# Side-chain preferences of an antibody Fv against SdhE

A methionine at the end of a helix marked the centre of this site on SdhE, an FAD assembly factor from Gammaproteobacteria. It offered the binder, an antibody Fv, both a flexible hydrophobic side chain and a backbone available for hydrogen bonding. All structures and effects on binding described here were computed, not measured.

Target sequence: MDDAILLKKLRWRCRRGMRELDQLFEHYLDHEWAAAPTEEREVFLFLLDCEDDKLWRWFMGYEECPHAHAVPLLDRIRALKA

Starting Fv: VH: EVQLVQSGAEVKKPGESLKISCKGSGYDSSRLIIGWVRQMPGKGLEWMGIILISSSVARYSPSFQGQVTISADKSITTAYLQWSSLKASDTAMYYCARNSVDVPGAGLDLWGQGTLVTVSS VL: DIVMTQTPLSSPVTLGQPASISCRSSQSLEDDDGKTLLSWLQQRPGQPPRLLIYEVSKRFSGVPDRFSGSGAGTDFTLKISRVEAEDVGVYYCMQRAHFPPTFGGGTKVEIK

Predicted complex (target, then binder):
């Protein structure tokens, strides 16, 4: 798949209807995706399939993310500068 | 030692603008999450909103959406609470508090000393 | 918004006697993963709030073991086994299970 077409599809998936999460995920696509290794890209796609309420609680530290493999990426996305 | 240090007390008139601050010292700013809490005189606590310092992503209580602006400056590890036009009903104590990501579930585990805002005509 | 109702509003207590504070939420605070994001805060006179208990019953660092929390679903209790003079203040329950987070109205503990 053409990288430009893939990025357009990923941006569409980032528009989840919760503006705060949309901002966090779009920051990652803008700054990190192009250089990300395959394993990290797969974790990002996993996070996109999670429920908004759970994602928000994990990003805010309200509860521990039960998916240990995703914790490093959650930390990186949380830290990205707008 | 980690602290949240808030700006000093303010005495204002209705219609004036105001921006108060909450500075984290001893923190990694990339992981700092700050919530704002209002306490009106003689009343309880009200959650206003929260901000991730690094990304400046903020989320507001519906009661405060459009009433205040929450912002951040990552370079000095500081969160702000701002009014474009103060009302007498904005008279209150305003606290900032850290939402910990290192002890999940703990929530607002560190509090600033508070900033008293008095708005009178 | 989730309404958090505390009782009593005021709890005058003789030194060394127990105190019990109730908090009820308008909806269950349990999520699908079994987490219950209910906290208790203490605000001593003239001071900012401080965290006492999180996740219903977990005592925060530095909090004396005379403070304990219990409950499930919509009904929660903070107990002080033996009230000391330093325990005077207002106690708040807080939920973070549903957006926006909300506080109870507070319970004043005072020495009679």
């Amino acid at each position: 798949m053409d990288d430009a077409i893939l990025l357009k599809k990923l941006r569409w998936r980032c528009r989840r209807g919760m503006r705060e999460l949309d901002q966090l995920f779009e920051h990652y696509l803008d700054h990190e995706w192009a250089a990300a290794p395959t394993e990290e890209r797969e974790v990002f796609l996993f996070l996109l399939d999670c429920e908004d309420d759970k994602l928000w609680r994990w990003f805010m530290g309200y509860e521990e993310c039960p998916h240990a493999h995703a914790v490093p990426l959650l930390d990186r996305i949380r830290a990205l500068k707008a | 030692e980690v602290q949240l240090v808030q700006s000093g007390a303010e005495v204002k008139k209705p219609g004036e603008s105001l921006k108060i601050s909450c500075k984290g010292s001893g923190y990694d700013s990339s992981r700092l999450i700050i919530g704002w809490v209002r306490q009106m005189p003689g009343k309880g606590l009200e959650w206003m909103g929260i901000i991730l310092i690094s990304s400046s992503v903020a989320r507001y209580s519906p009661s405060f959406q459009g009433q205040v602006t929450i912002s951040a400056d990552k370079s000095i590890t500081t969160a702000y609470l701002q009014w474009s036009s103060l009302k007498a009903s904005d008279t209150a104590m305003y606290y900032c508090a850290r939402n910990s990501v290192d002890v999940p579930g703990a929530g607002l585990d560190l509090w600033g000393q508070g900033t008293l805002v008095t708005v009178s005509s | 918004d989730i309404v958090m109702t505390q009782t009593p509003l005021s709890s005058p207590v003789t030194l060394g006697q127990p105190a019990s504070i109730s908090c009820r939420s308008s909806q269950s605070l349990e999520d699908d993963d079994g987490k219950t994001l209910l906290s208790w805060l203490q605000q001593r006179p003239g001071q900012p709030p401080r965290l006492l208990i999180y996740e219903v019953s977990k005592r925060f660092s530095g909090v004396p073991d005379r403070f304990s929390g219990s409950g499930a679903g919509t009904d929660f209790t903070l107990k002080i086994s033996r009230v000391e003079a330093e325990d005077v203040g207002v106690y708040y329950c807080m939920q973070r299970a549903h957006f926006p987070p909300t506080f109870g109205g507070g319970t004043k503990v005072e020495i009679k």

Numbering is sequential along each chain, with no antibody scheme. Binder residues carry the label VH or VL, and unlabelled residues belong to the target.

In the starting model, VH Ile33, VH Ile50 and VH Leu52 surrounded Met60, while VH Asn99 hydrogen-bonded to its backbone. Nearby Tyr62 touched both antibody chains. Salt bridges joined VH Arg31 to Asp75, VL Asp31 to Arg57, and VL Asp33 to Lys54. This design was the first running best.

Variant 1. VH Arg31Lys with VH Ser55Asp was predicted to bind far worse than the start. No reliable pose emerged, so any explanation is an inference from the old contacts. The shorter lysine may have reached Asp75 less easily, and aspartate would have brought a charge close to hydrophobic Leu24 and Leu80, which the serine had only brushed.

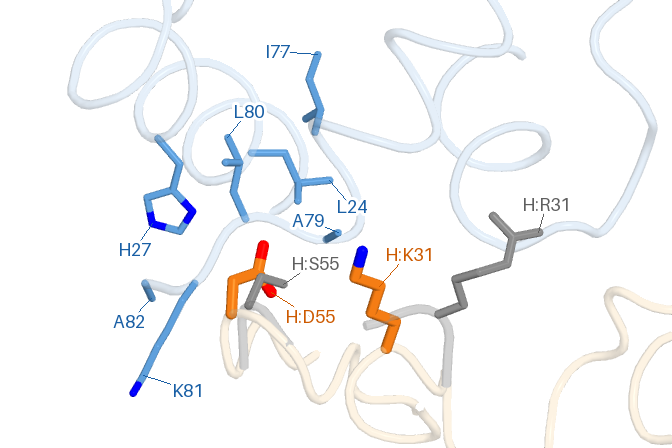
VH Ser55Asp and VH Arg31Lys overlaid on the earlier pose, with old side chains gray, new ones orange, and target residues including Leu24, His27 and Leu80 blue. Dashes in these pictures mark polar contacts in a single prediction; the text counts only contacts that most of the models share.

Variant 2. The calculation disfavored VH Asn99Gly with VH Asp102Ser, and left the pose uncertain. VH Asn99 had bonded to the Met60 backbone and rested against Tyr62, whereas VH Asp102 had no lasting target contact. Removing the asparagine side chain was the likelier cause, although the mutations were not separated.

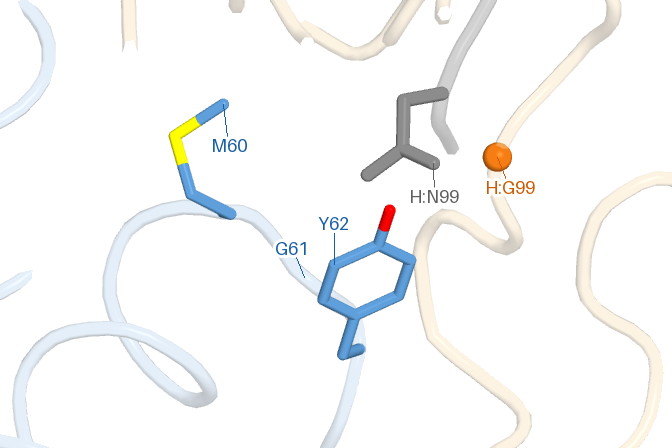
VH Asn99Gly beside target Met60, Gly61 and Tyr62.

Variant 3. VH Arg31Asn with VH Ser54Leu came out behind in the prediction. The new contacts could not be assigned, but neutral asparagine cannot form a salt bridge with Asp75. Leucine may also have been too bulky where VH Ser54 had hydrogen-bonded to the Ala79 backbone.

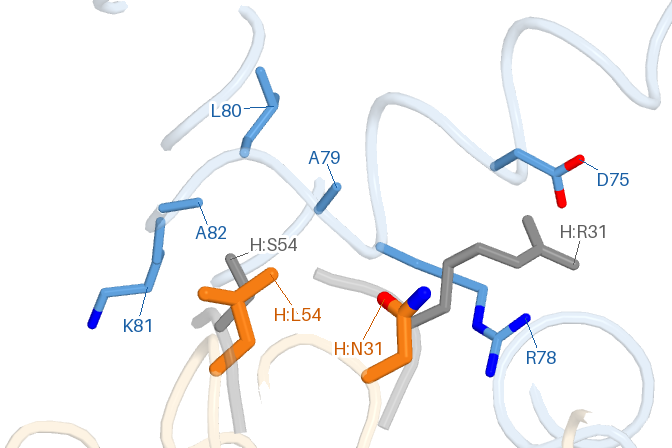
VH Ser54Leu and VH Arg31Asn near target Asp75, Arg78 and Ala79.

Variant 4. VH Arg59Trp with VL Lys35Arg was predicted to be deleterious. VH Arg59 had lain against Met18, Glu20 and Trp56, while VL Lys35 only grazed Glu63. A rigid indole may have fitted poorly where a flexible, positive side chain had met an acidic residue, though there was no dependable pose to confirm this.

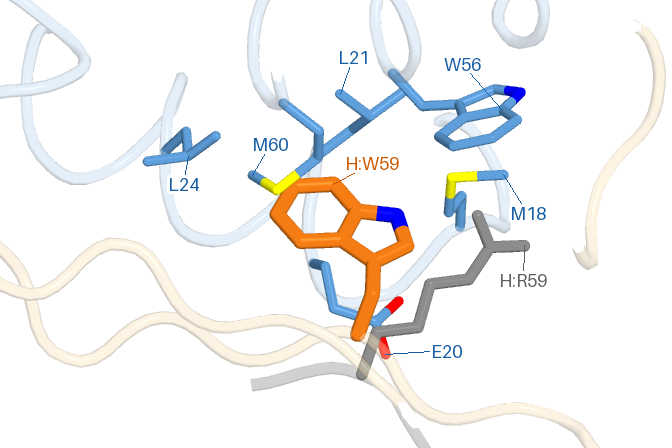
VH Arg59Trp among target Met18, Glu20 and Trp56.

Variant 5. VH Ser54Gly with VH Ser55Asn was predicted to be neutral, and the start remained the running best. Glycine gave up the serine's hydrogen bond to Ala79, but framework VH Lys74 gained one to that residue's backbone, and VH Asn55 bonded to the backbone of Ile77 and Arg78. Gains and losses may have cancelled.

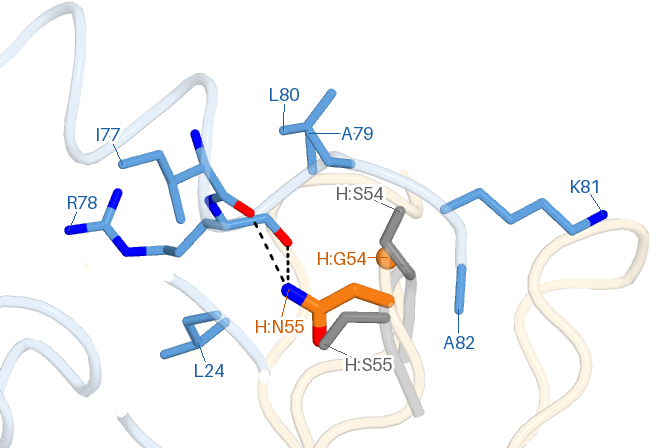
VH Ser55Asn and VH Ser54Gly beside target Ile77, Arg78 and Ala79.

Variant 6. VH Arg59Met with VL Leu37Tyr was strongly disfavored by the calculation, which could not place the Fv with confidence. Methionine kept a flexible chain but removed the positive charge near Glu20. Tyrosine added bulk where VL Leu37 already met Tyr62. Either could have been costly.

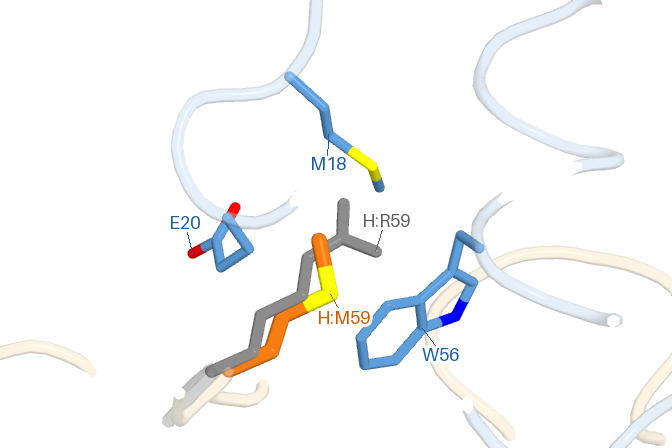
VH Arg59Met with target Met18, Glu20 and Trp56.

Variant 7. VH Ser54Gly with VL Ala97Leu was predicted to bind better and became the running best. Leucine packed against Arg57, which alanine had scarcely reached; an arginine's methylene groups offer a useful nonpolar surface. VH Lys74 again took over the bond to Ala79, and VH Leu52 gained contact with Leu24. Since the glycine had also appeared in a neutral pair, the leucine was a plausible source of the gain, but neither was tested alone.

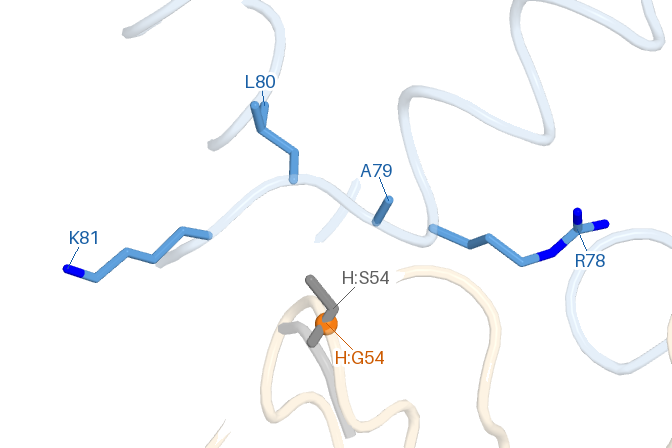
VH Ser54Gly near target Arg78, Ala79, Leu80 and Lys81.

Variant 8. VH Ala58Tyr with VH Arg59Ile came out far behind the new running best in the prediction. Its pose was unresolved. Short, branched isoleucine probably could not replace arginine across Met18, Glu20 and Trp56, and tyrosine added a large ring where alanine had only skimmed Glu20.

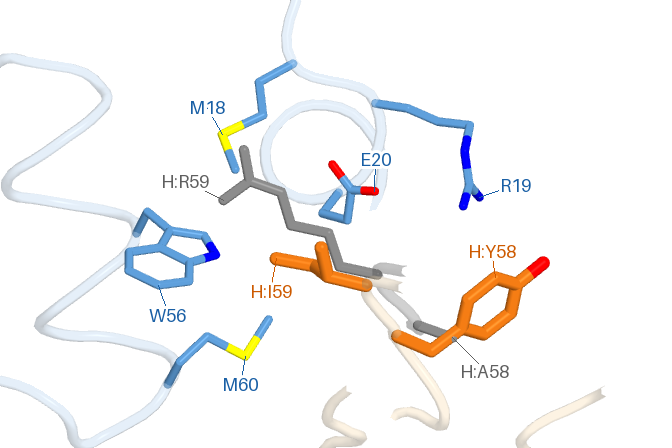
VH Arg59Ile and VH Ala58Tyr near target Met18, Arg19, Glu20 and Trp56.

Variant 9. VH Val101Ala with VL Leu37Ile was predicted to bind worse. Alanine lost most of the valine's packing against Arg78, and the salt bridge from VH Arg31 to Asp75 disappeared. VL position 37 made only glancing contact before and after. A new contact between VH Ile50 and Tyr62 apparently did not compensate.

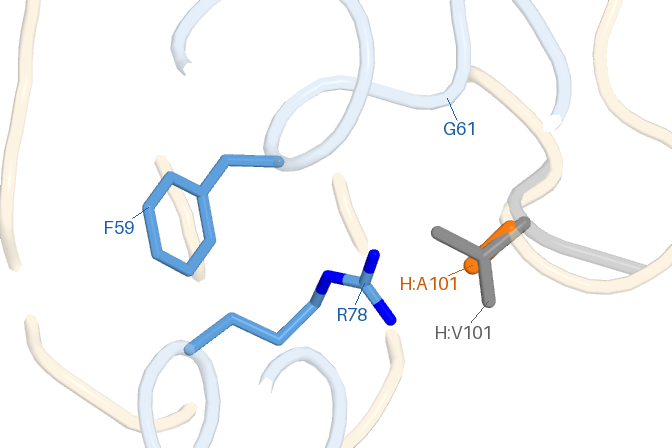
VH Val101Ala with target Phe59, Gly61 and Arg78.

Variant 10. The calculation strongly disfavored VH Val57Tyr with VL Leu37Tyr and gave no trustworthy pose. Valine had fitted against Glu20 and Leu24, where an aromatic ring may have crowded the helix. However, VL Leu37Tyr had now appeared in two large losses and could equally have been responsible.

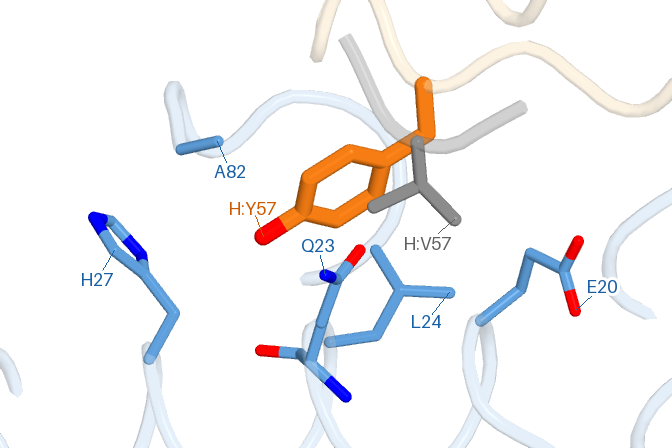
VH Val57Tyr facing target Glu20, Gln23, Leu24 and His27.

Variant 11. VH Ile50Val with VH Asp109Asn was predicted to be beneficial, and both mutations were carried forward. Valine, one carbon smaller, kept the contacts with Trp56 and Met60, while VH position 109 had no steady contact in either form. VL Leu97 gained a backbone hydrogen bond to Arg57, but VH Asn99 lost its bond to Met60. This exchange did not clearly explain the gain.

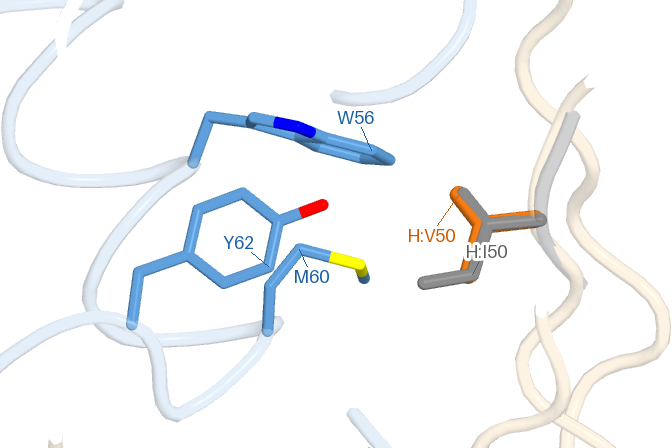
VH Ile50Val beside target Trp56, Met60 and Tyr62.

Variant 12. VH Pro104Asp with VL Arg96Glu was predicted to bind far worse. The proline had rested on Glu63 and Glu64, and the arginine on Tyr62. The new geometry was uncertain, but two added carboxylates would plausibly have been repelled by this acidic loop.

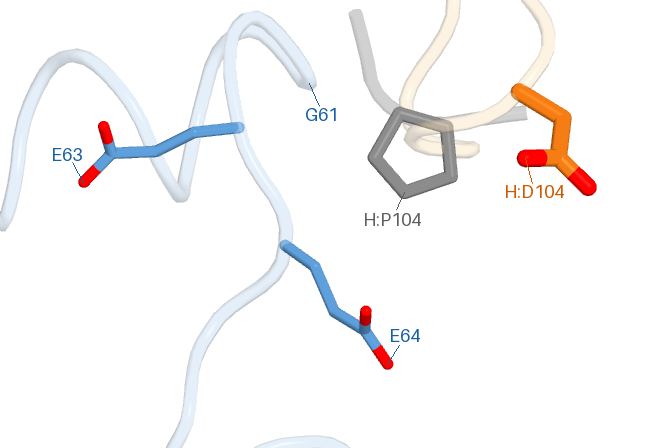
VH Pro104Asp overlaid on the earlier pose, near target Gly61, Glu63 and Glu64.

Variant 13. The reversion VH Val50Ile, together with VH Val57Ile, came out behind in the prediction. Yet VH Ile50 added contact with Tyr62, VH Ile57 added Gln23 and His27, and VH Asn99 regained its bond to Met60. The contacts did not account for the loss, a reminder that touching more residues need not mean fitting better.

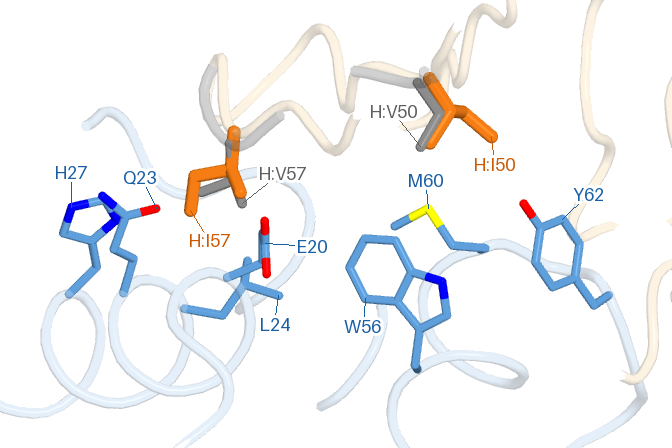
VH Val57Ile and VH Val50Ile with target Gln23, Leu24, His27, Met60 and Tyr62.

Variant 14. VH Ala58Thr with VH Arg59Gly was predicted to be strongly deleterious. In the running best, VH Arg59 formed a salt bridge with Glu20 as well as packing against it, Met18 and Trp56. Glycine retained only a faint touch on Trp56, and VL Leu97 lost its bond to Arg57. Threonine, like alanine, hardly reached Glu20, so the missing arginine was the likelier cause.

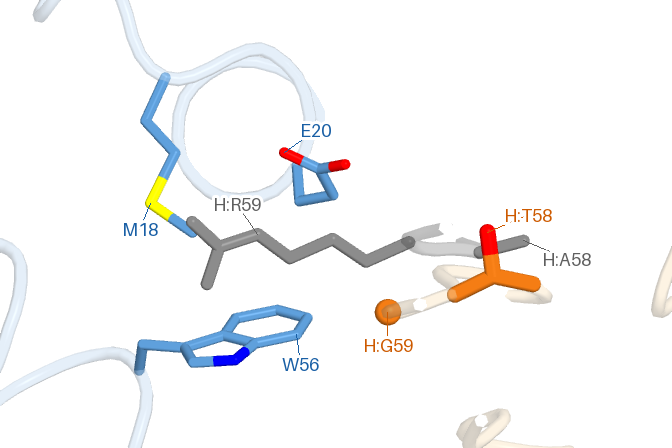
VH Arg59Gly and VH Ala58Thr beside target Met18, Glu20 and Trp56.

Variant 15. VL Asp32Ile with VL Phe99Tyr came out far behind in the prediction, with no reliable pose. The aspartate had sat near the like charge of Glu51, so removing it might have seemed helpful, and the phenylalanine had only brushed Trp56. The old contacts left this result unexplained.

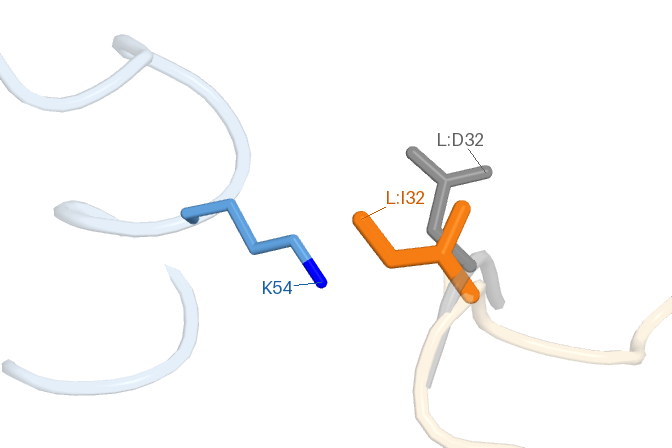
VL Asp32Ile overlaid on the earlier pose, near target Lys54.

Variant 16. The calculation favored VH Leu52Ile with VL Arg96His, which became the running best. Isoleucine kept the contacts with Leu24, Met60 and Arg78, and histidine the contact with Tyr62. VH Ser55 gained a backbone-to-backbone hydrogen bond with Arg78, and VH Asn99 bonded to Met60 again. The altered branching, or a compact ring against the tyrosine, may have let the loops settle more closely.

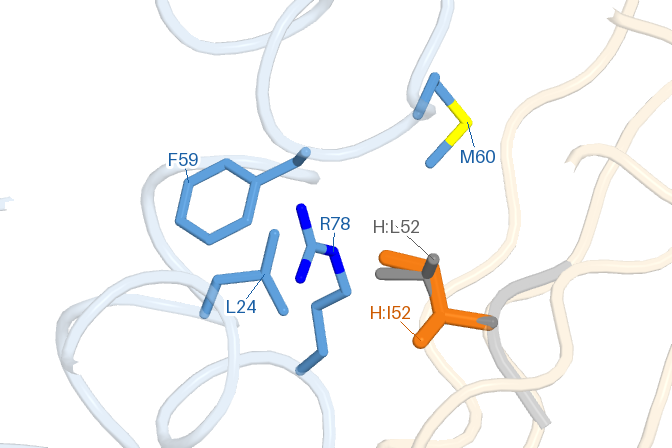
VH Leu52Ile among target Leu24, Phe59, Met60 and Arg78.

Variant 16 was the best overall and was predicted to bind far better than the start. It carried VH Ile50Val, VH Leu52Ile, VH Ser54Gly, VH Asp109Asn, VL Arg96His and VL Ala97Leu.

Final Fv: VH: EVQLVQSGAEVKKPGESLKISCKGSGYDSSRLIIGWVRQMPGKGLEWMGVIIIGSSVARYSPSFQGQVTISADKSITTAYLQWSSLKASDTAMYYCARNSVDVPGAGLNLWGQGTLVTVSS VL: DIVMTQTPLSSPVTLGQPASISCRSSQSLEDDDGKTLLSWLQQRPGQPPRLLIYEVSKRFSGVPDRFSGSGAGTDFTLKISRVEAEDVGVYYCMQHLHFPPTFGGGTKVEIK

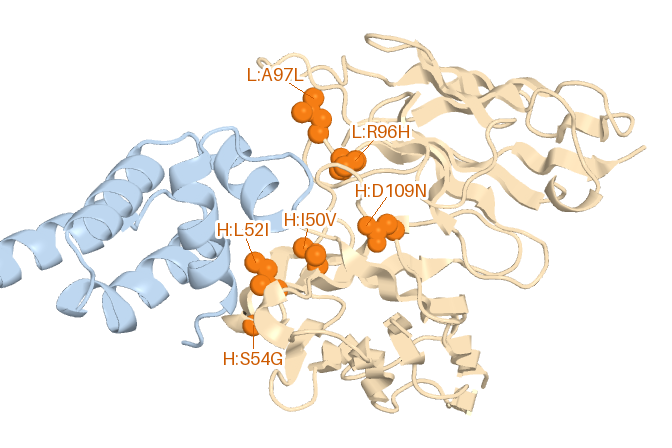
The final complex, with the target pale blue, the Fv pale orange, and side chains that differ from the start shown as orange spheres.

Because mutations came in pairs, preferences at single positions remained inferences. At the centre, the predictions favored compact aliphatic side chains around Met60 (VH Ile33, VH Val50 and VH Ile52), flanked by VH Val57 on Leu24, VH Val101 on Arg78 and VL Leu97 on Arg57. The best model also set VL His96 against Tyr62 and bonded to the target backbone through VH Ser55, VH Lys74, VH Asn99 and VH Gly105, with a small residue at VH position 54.

The predictions also favored keeping VH Arg31 opposite Asp75 and VH Arg59 across Met18, Glu20 and Trp56, since every variant that replaced either fell behind. They argued against trimming VH Asn99 or VH Val101, placing tyrosine at VH position 57 or VL position 37, and adding acidic side chains near Glu63 and Glu64.